# Editing a minibinder against a Pseudomonadota host attachment protein

The target is a host attachment protein from Pseudomonadota, or possibly one domain of it. Its binding site combines a long loop, a neighbouring helical surface and a short stretch in and beside a strand.

Target sequence: MATVTWVLVSNAAEARLFKNEGCNTGLHLVQDWQHPDSRKHQDELVTDAGGRVQQSFAAGARPGIEWQTSPKEAEMLQFANELATYLGTARKQNAFQHLVLVASPHILGLLREKLDAPTSAMISGTLSKDYTYVGIEELRKHLAEVMCP

Starting binder, a helical protein of 79 residues: SLLEEKLKKYSEEQQEIFREYYEEFKKKLEENPGVEAYLKVMGSIDDIAYLYPREFMEDLEEMVYLYYERIQRERRRRQ

The two are predicted to dock like this:
Amino acid sequence: MATVTWVLVSNAAEARLFKNEGCNTGLHLVQDWQHPDSRKHQDELVTDAGGRVQQSFAAGARPGIEWQTSPKEAEMLQFANELATYLGTARKQNAFQHLVLVASPHILGLLREKLDAPTSAMISGTLSKDYTYVGIEELRKHLAEVMCP
Amino acid sequence: SLLEEKLKKYSEEQQEIFREYYEEFKKKLEENPGVEAYLKVMGSIDDIAYLYPREFMEDLEEMVYLYYERIQRERRRRQ
């Protein structure tokens, strides 16, 4: 009898959900989420305040940590909640027996906080990497660390 | 250790910077172990990311995530 594994591949702004129906059967897209204003890594390198803490990289002194919520944190939490709700509903419908999470550390931590206990119990593997930009064949190579894709 | 493995590719100065941030983030997570502290730590990482190479920041994020996850597992066992 085939075991169904769902594989969620996500970062803070987008996600793709795949189904695997057994060893060496590959990945089949189930659902995808796209956020209209997602940002790329290069956008993350744009200095917001133009290096507002100038002495941090000129004098060898390290900047102090300012504990404040990033403007985007509420959006990320909402996205994690949306993904967790979808997965929880699908678990109740017996859509999968195993769940593999492949996500950037930021969203992975939030997602694990938002998943209900029964759904969390279905997690059979995690990769704390943002692989949203890789194609299916490369993704399968990475997944071999935690499943037989 | 995973920390020592990740740090091998960095210079001694870079390793010192990494350890100082990591210890400070761990302390923040310990003070208020929950999603609010996690969001603040990750927000702080985002704020300083422009100062350091992408791989350095990604390694730091991963170590923080792993530490946070360890804290959450320990909290569940105590209940």
């Amino acid at each position: 009898m085939a075991t169904v594994t769902w594989v969620l591949v996500s970062n803070a702004a987008e996600a793709r959900l795949f189904k695997n129906e057994g060893c060496n059967t590959g990945l089949h897209l189930v659902q995808d989420w796209q956020h209209p204003d997602s940002r790329k890594h290069q956008d993350e390198l744009v200095t917001d305040a133009g290096g507002r803490v100038q002495q941090s990289f000129a004098a060898g002194a390290r900047p102090g940590i300012e504990w404040q919520t990033s403007p985007k944190e509420a959006e990320m939490l909402q996205f994690a909640n949306e993904l967790a709700t979808y997965l929880g509903t699908a678990r109740k419908q017996n859509a999968f027996q195993h769940l593999v999470l492949v996500a950037s550390p930021h969203i992975l931590g939030l997602l694990r906080e938002k998943l209900d206990a029964p759904t969390s119990a279905m997690i059979s593997g995690t990769l704390s990497k943002d692989y949203t930009y890789v194609g299916i064949e490369e993704l399968r190579k990475h997944l071999a660390e935690v499943m037989c894709p | 250790s995973l920390l020592e493995e990740k740090l091998k590719k960095y210079s001694e100065e870079q390793q010192e910077i990494f350890r100082e941030y990591y210890e400070e983030f761990k302390k923040k997570l310990e003070e208020n172990p929950g999603v609010e502290a996690y969001l603040k730590v990750m927000g702080s990482i985002d704020d300083i990311a422009y100062l350091y190479p992408r791989e350095f920041m990604e390694d730091l994020e991963e170590m923080v995530y792993l530490y946070y996850e360890r804290i959450q597992r320990e909290r569940r066992r105590r209940q």

All structures and binding effects here are model predictions, and experiments might show otherwise. Each variant is compared with the baseline, meaning the best design so far.

## Y65R

The predicted grip of the Y65R variant on the target loosens sharply. On binder helix 4, Y65 lies against target P105, L108, G109, R112 and S128 and hydrogen-bonds to R112. The variant has no reliable modelled pose, but it plausibly suffers from losing a broad ring and placing positive charge beside target R112. Tyrosine stays.

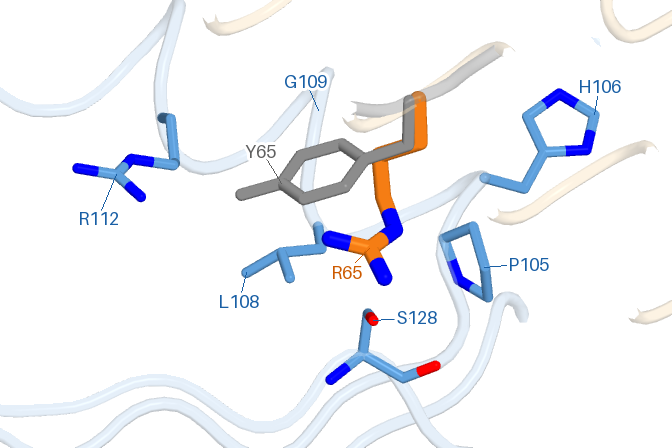
Y65R laid onto the earlier pose, with the old side chain gray, the new one orange, and target P105, H106, L108, G109, R112 and S128 blue. Dashes in these pictures mark polar contacts in a single prediction; a bond that most other predictions lack is treated as absent in the text.

## K28E

With K28E, binding is expected to decrease relative to the baseline. K28, on binder helix 2, rests against target W67. The variant cannot be placed with confidence, though glutamate's shorter, negative side chain may suit the electron-rich indole less well than lysine. The edit is dropped.

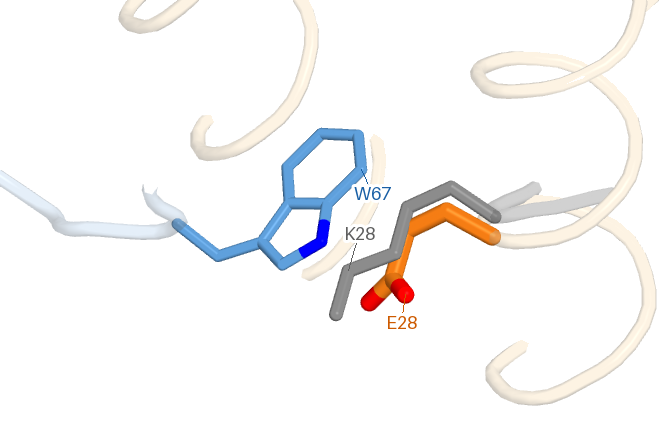
K28E beside target W67.

## L51W and E62D

When it comes to L51W with E62D, predicted binding gets much worse. In the baseline, L51 on helix 3 touches target P63, while E62 on helix 4 hydrogen-bonds to target S128 and forms a salt bridge with K129. Tryptophan may crowd the loop, or aspartate may fall short of its partners, but no dependable pose emerges and the effects cannot be separated. Neither edit is kept.

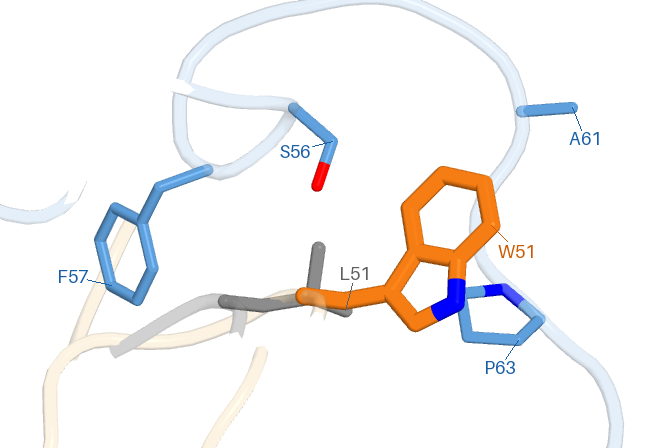
L51W near target S56, F57, A61 and P63.

## E16Q and M42F

The form carrying E16Q and M42F is predicted to grip the target more tightly. Binder position 16, on helix 2, makes no lasting contact before or after. On helix 3, F42 meets target P105 and H106 as methionine does, while binder Y38 gains contact with H106 and binder D47 gains a hydrogen bond to target Q68. An aromatic ring may fit the proline and histidine better, although neither edit is tested alone. Both enter the baseline.

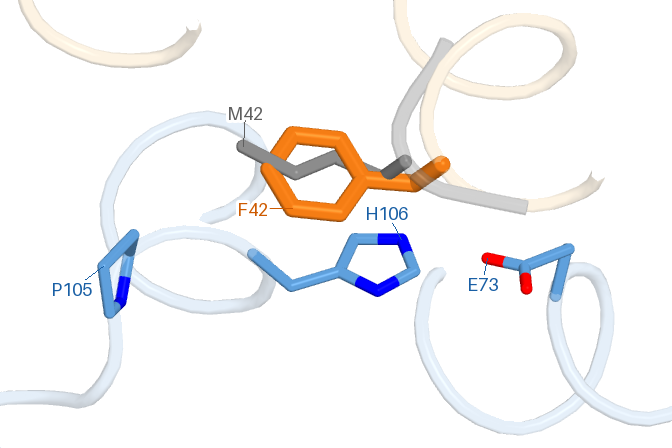
M42F near target E73, P105 and H106.

## E24D

The modelled grip of the E24D variant neither tightens nor loosens appreciably. In the current baseline, E24 on helix 2 forms a salt bridge with target R62. Aspartate preserves it and also touches target I65, suggesting that the shorter acid reaches far enough. The baseline keeps E24.

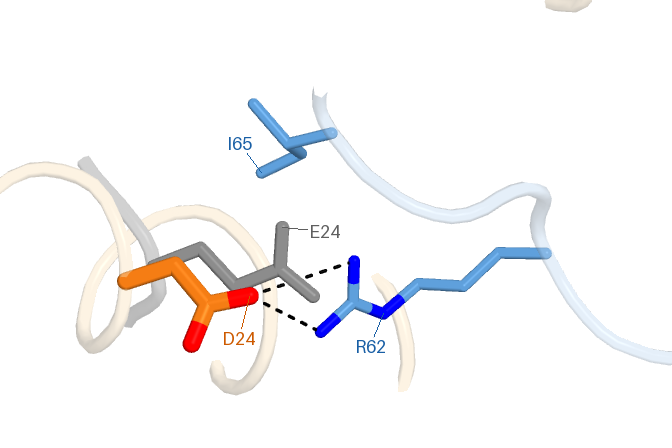
E24D beside target R62 and I65.

## E24L

With E24L, binding is expected to stay about level with the baseline. Leucine gives up the salt bridge to target R62 and lies against target I65. Nonpolar contact may offset the lost charge pair, or this position may contribute little. The edit is not adopted.

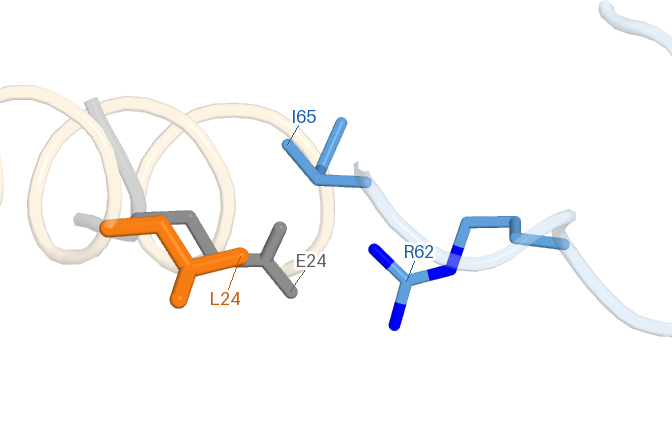
E24L beside target R62 and I65.

## K28R

For K28R, predicted binding gets worse. Arginine still contacts target W67, but the salt bridge between binder E24 and target R62 disappears. That loss is a doubtful explanation, since E24L tolerates it. Positive charge alone seems insufficient at position 28, and lysine stays.

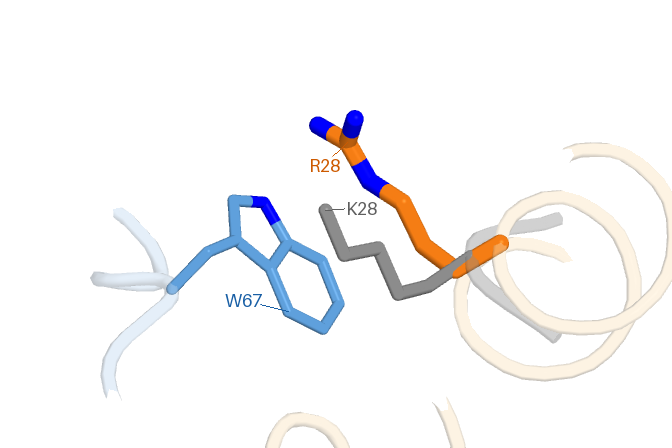
K28R beside target W67.

## S44A

The S44A form of the binder is predicted to grip more tightly. On helix 3, serine hydrogen-bonds to the backbone of target E66 and touches W67. Alanine loses that bond but sits against both I65 and W67, while the bond from binder D47 to target Q68 also goes. A small nonpolar group may suit these hydrophobic neighbours better than a hydroxyl. S44A joins the baseline.

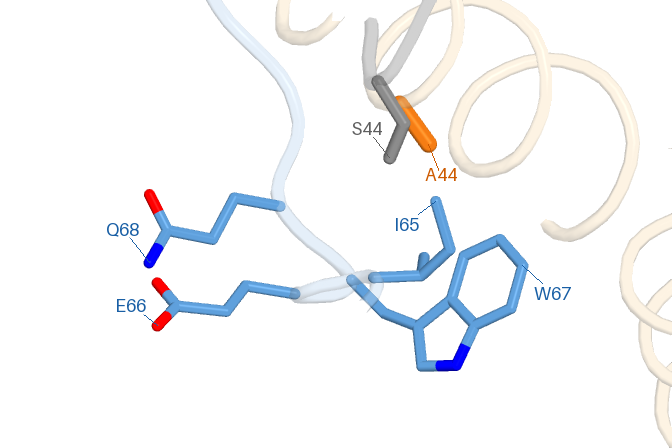
S44A near target I65, E66, W67 and Q68.

## F42Q and Y52D

The computed grip of the variant with F42Q and Y52D loosens greatly. The edits remove the binder's F42 ring from target P105 and H106, and its Y52 ring, in a loop, from target F57. No trustworthy pose results. Lost aromatic packing is a likely cause, though the share of each edit is unknown. Both are discarded.

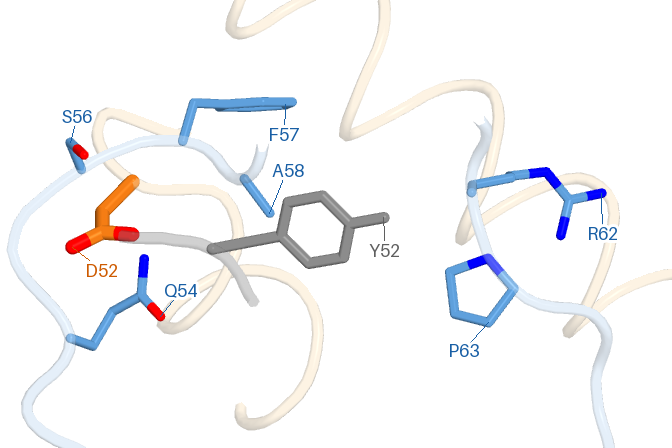
Y52D laid onto the earlier pose, near target Q54, S56, F57, A58, R62 and P63.

## F42H

With F42H, binding is expected to fall far below the baseline. Histidine keeps contact with target H106 but loses P105. Methionine and phenylalanine both reach that proline, so the position appears to need hydrophobic bulk that a smaller, polar ring cannot supply. F42 stays.

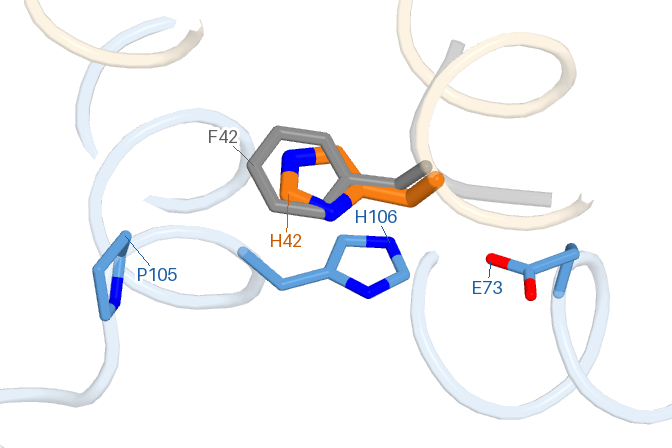
F42H near target E73, P105 and H106.

## L39A

When it comes to L39A, predicted binding gets better. On binder helix 3, leucine touches target E73 and L110, whereas alanine touches only E73. Binder V41 leaves target W67, but binder V35 and E62 gain packing against target E113 and S128 respectively, and the D47 bond to target Q68 returns. The smaller side chain may let the binder settle more favorably. L39A is carried forward.

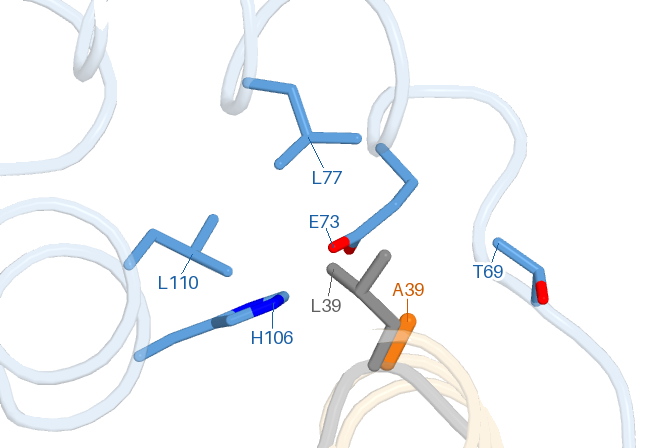
L39A near target T69, E73, L77, H106 and L110.

## K40R

The K40R form is predicted to grip less tightly. Lysine, on binder helix 3, contacts target W67, and arginine adds Q68, T69 and a salt bridge with E73. Binder helix 2 also gains contacts with target R62 and P63. However, binder D47 loses its bond to Q68, and binder E62 and E69 lose packing against target S128 and R112 respectively. These mixed changes do not clearly explain the decline. K40 is retained.

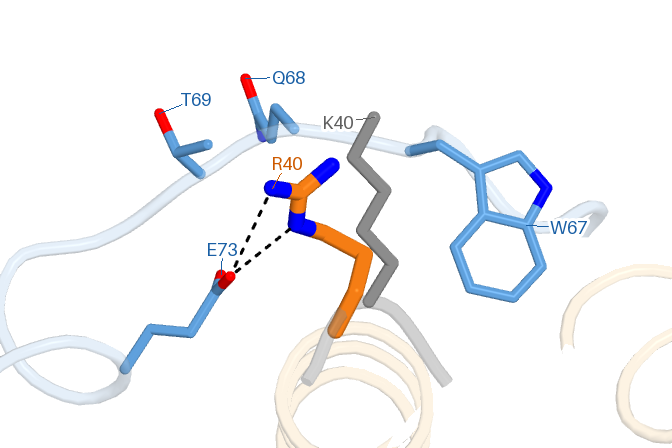
K40R near target W67, Q68, T69 and E73.

## G43N

The predicted grip of the G43N variant is essentially unchanged. Glycine on binder helix 3 only grazes target Q68 and S70. Asparagine lies along Q68, T69 and S70 and hydrogen-bonds to the Q68 backbone, but binder D47 loses its own bond to Q68, perhaps cancelling the gain. Glycine stays.

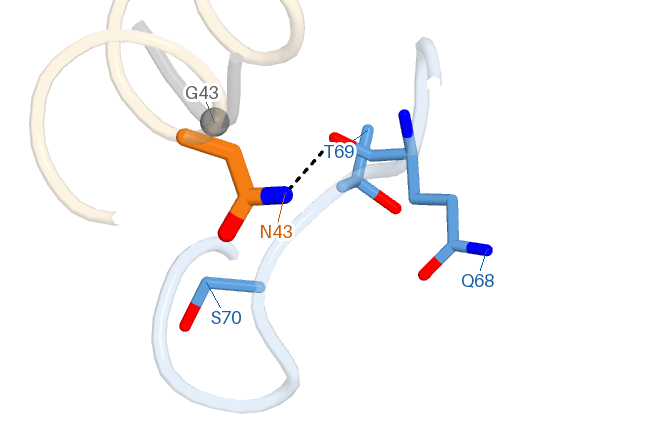
G43N beside target Q68, T69 and S70.

## Q14E

With Q14E, binding is expected to remain roughly level with the baseline. Either side chain on binder helix 2 rests against target F57, suggesting that their shared shape matters more than charge. Binder L51 loses its backbone hydrogen bond and packing with target A58, at no evident net cost. The edit is not kept.

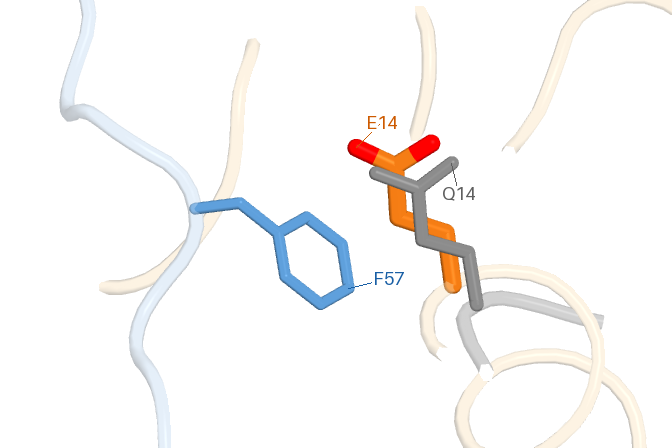
Q14E beside target F57.

## E24I and A39L

For E24I with A39L, modelled binding gets worse. Binder position 24 trades its salt bridge with target R62 for contact with W67, and the restored L39 reaches target T69 and L110 as well as E73. Binder F25 leaves target I65, binder D47 loses its bond to Q68, and binder D46 approaches the like-charged target E73. The L39A result points toward leucine as a cause, but E24I may contribute. The baseline stands.

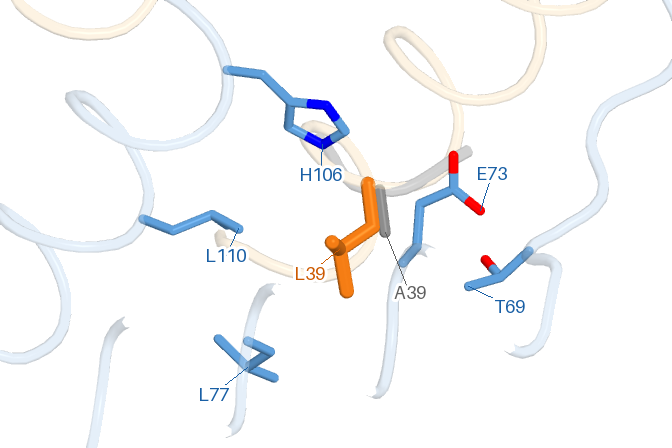
A39L near target T69, E73, L77, H106 and L110.

## R54E

The R54E form is predicted to grip about as tightly as the baseline. Neither side chain at this position on binder helix 4 holds a persistent target contact, which probably explains why charge reversal matters little. Binder E62 loses some packing against target S128. The edit is not adopted.

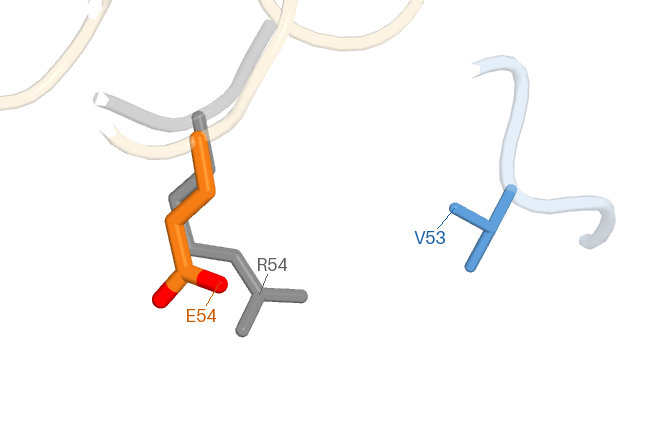
R54E with target V53.

## The design with E16Q, L39A, M42F and S44A

The best design overall carries E16Q, L39A, M42F and S44A. It is predicted to bind far better than the starting design, and its interface is modelled with confidence.

Final sequence: SLLEEKLKKYSEEQQQIFREYYEEFKKKLEENPGVEAYAKVFGAIDDIAYLYPREFMEDLEEMVYLYYERIQRERRRRQ

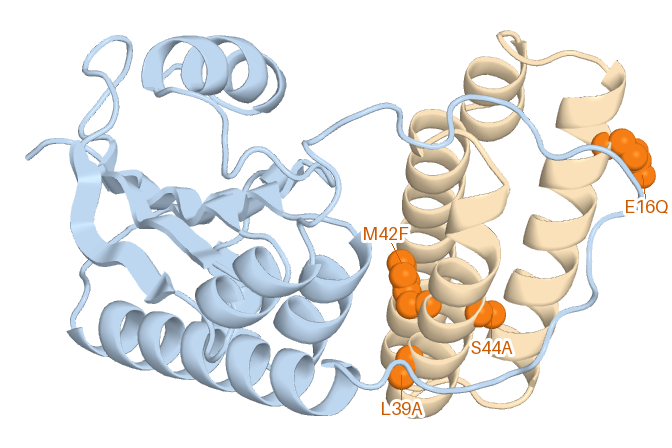
The whole final complex, with the target pale blue, the binder pale orange and side chains that differ from the start as orange spheres.

## What the target wants from a binder

The predictions favor large, ring-bearing side chains against the target helix running from P105 to E113: phenylalanine at binder position 42 and tyrosine at 65. Binder Y38, Y68 and E69 also engage this helix, and E62 pairs with target S128 and K129, although none is tested alone. On binder helix 3, alanine is favored at 39 and 44, facing target E73 and W67 respectively. Lysine is preferred at binder positions 28 and 40, both beside W67.

Binder positions 14, 24, 43 and 54 tolerate the single edits tried, without predicted gain. The predictions disfavor histidine at 42, arginine at 28, 40 or 65, glutamate at 28 and leucine at 39, as well as the pairs L51W with E62D and F42Q with Y52D. Added contacts do not by themselves improve predicted binding, and at this site a smaller side chain sometimes serves better.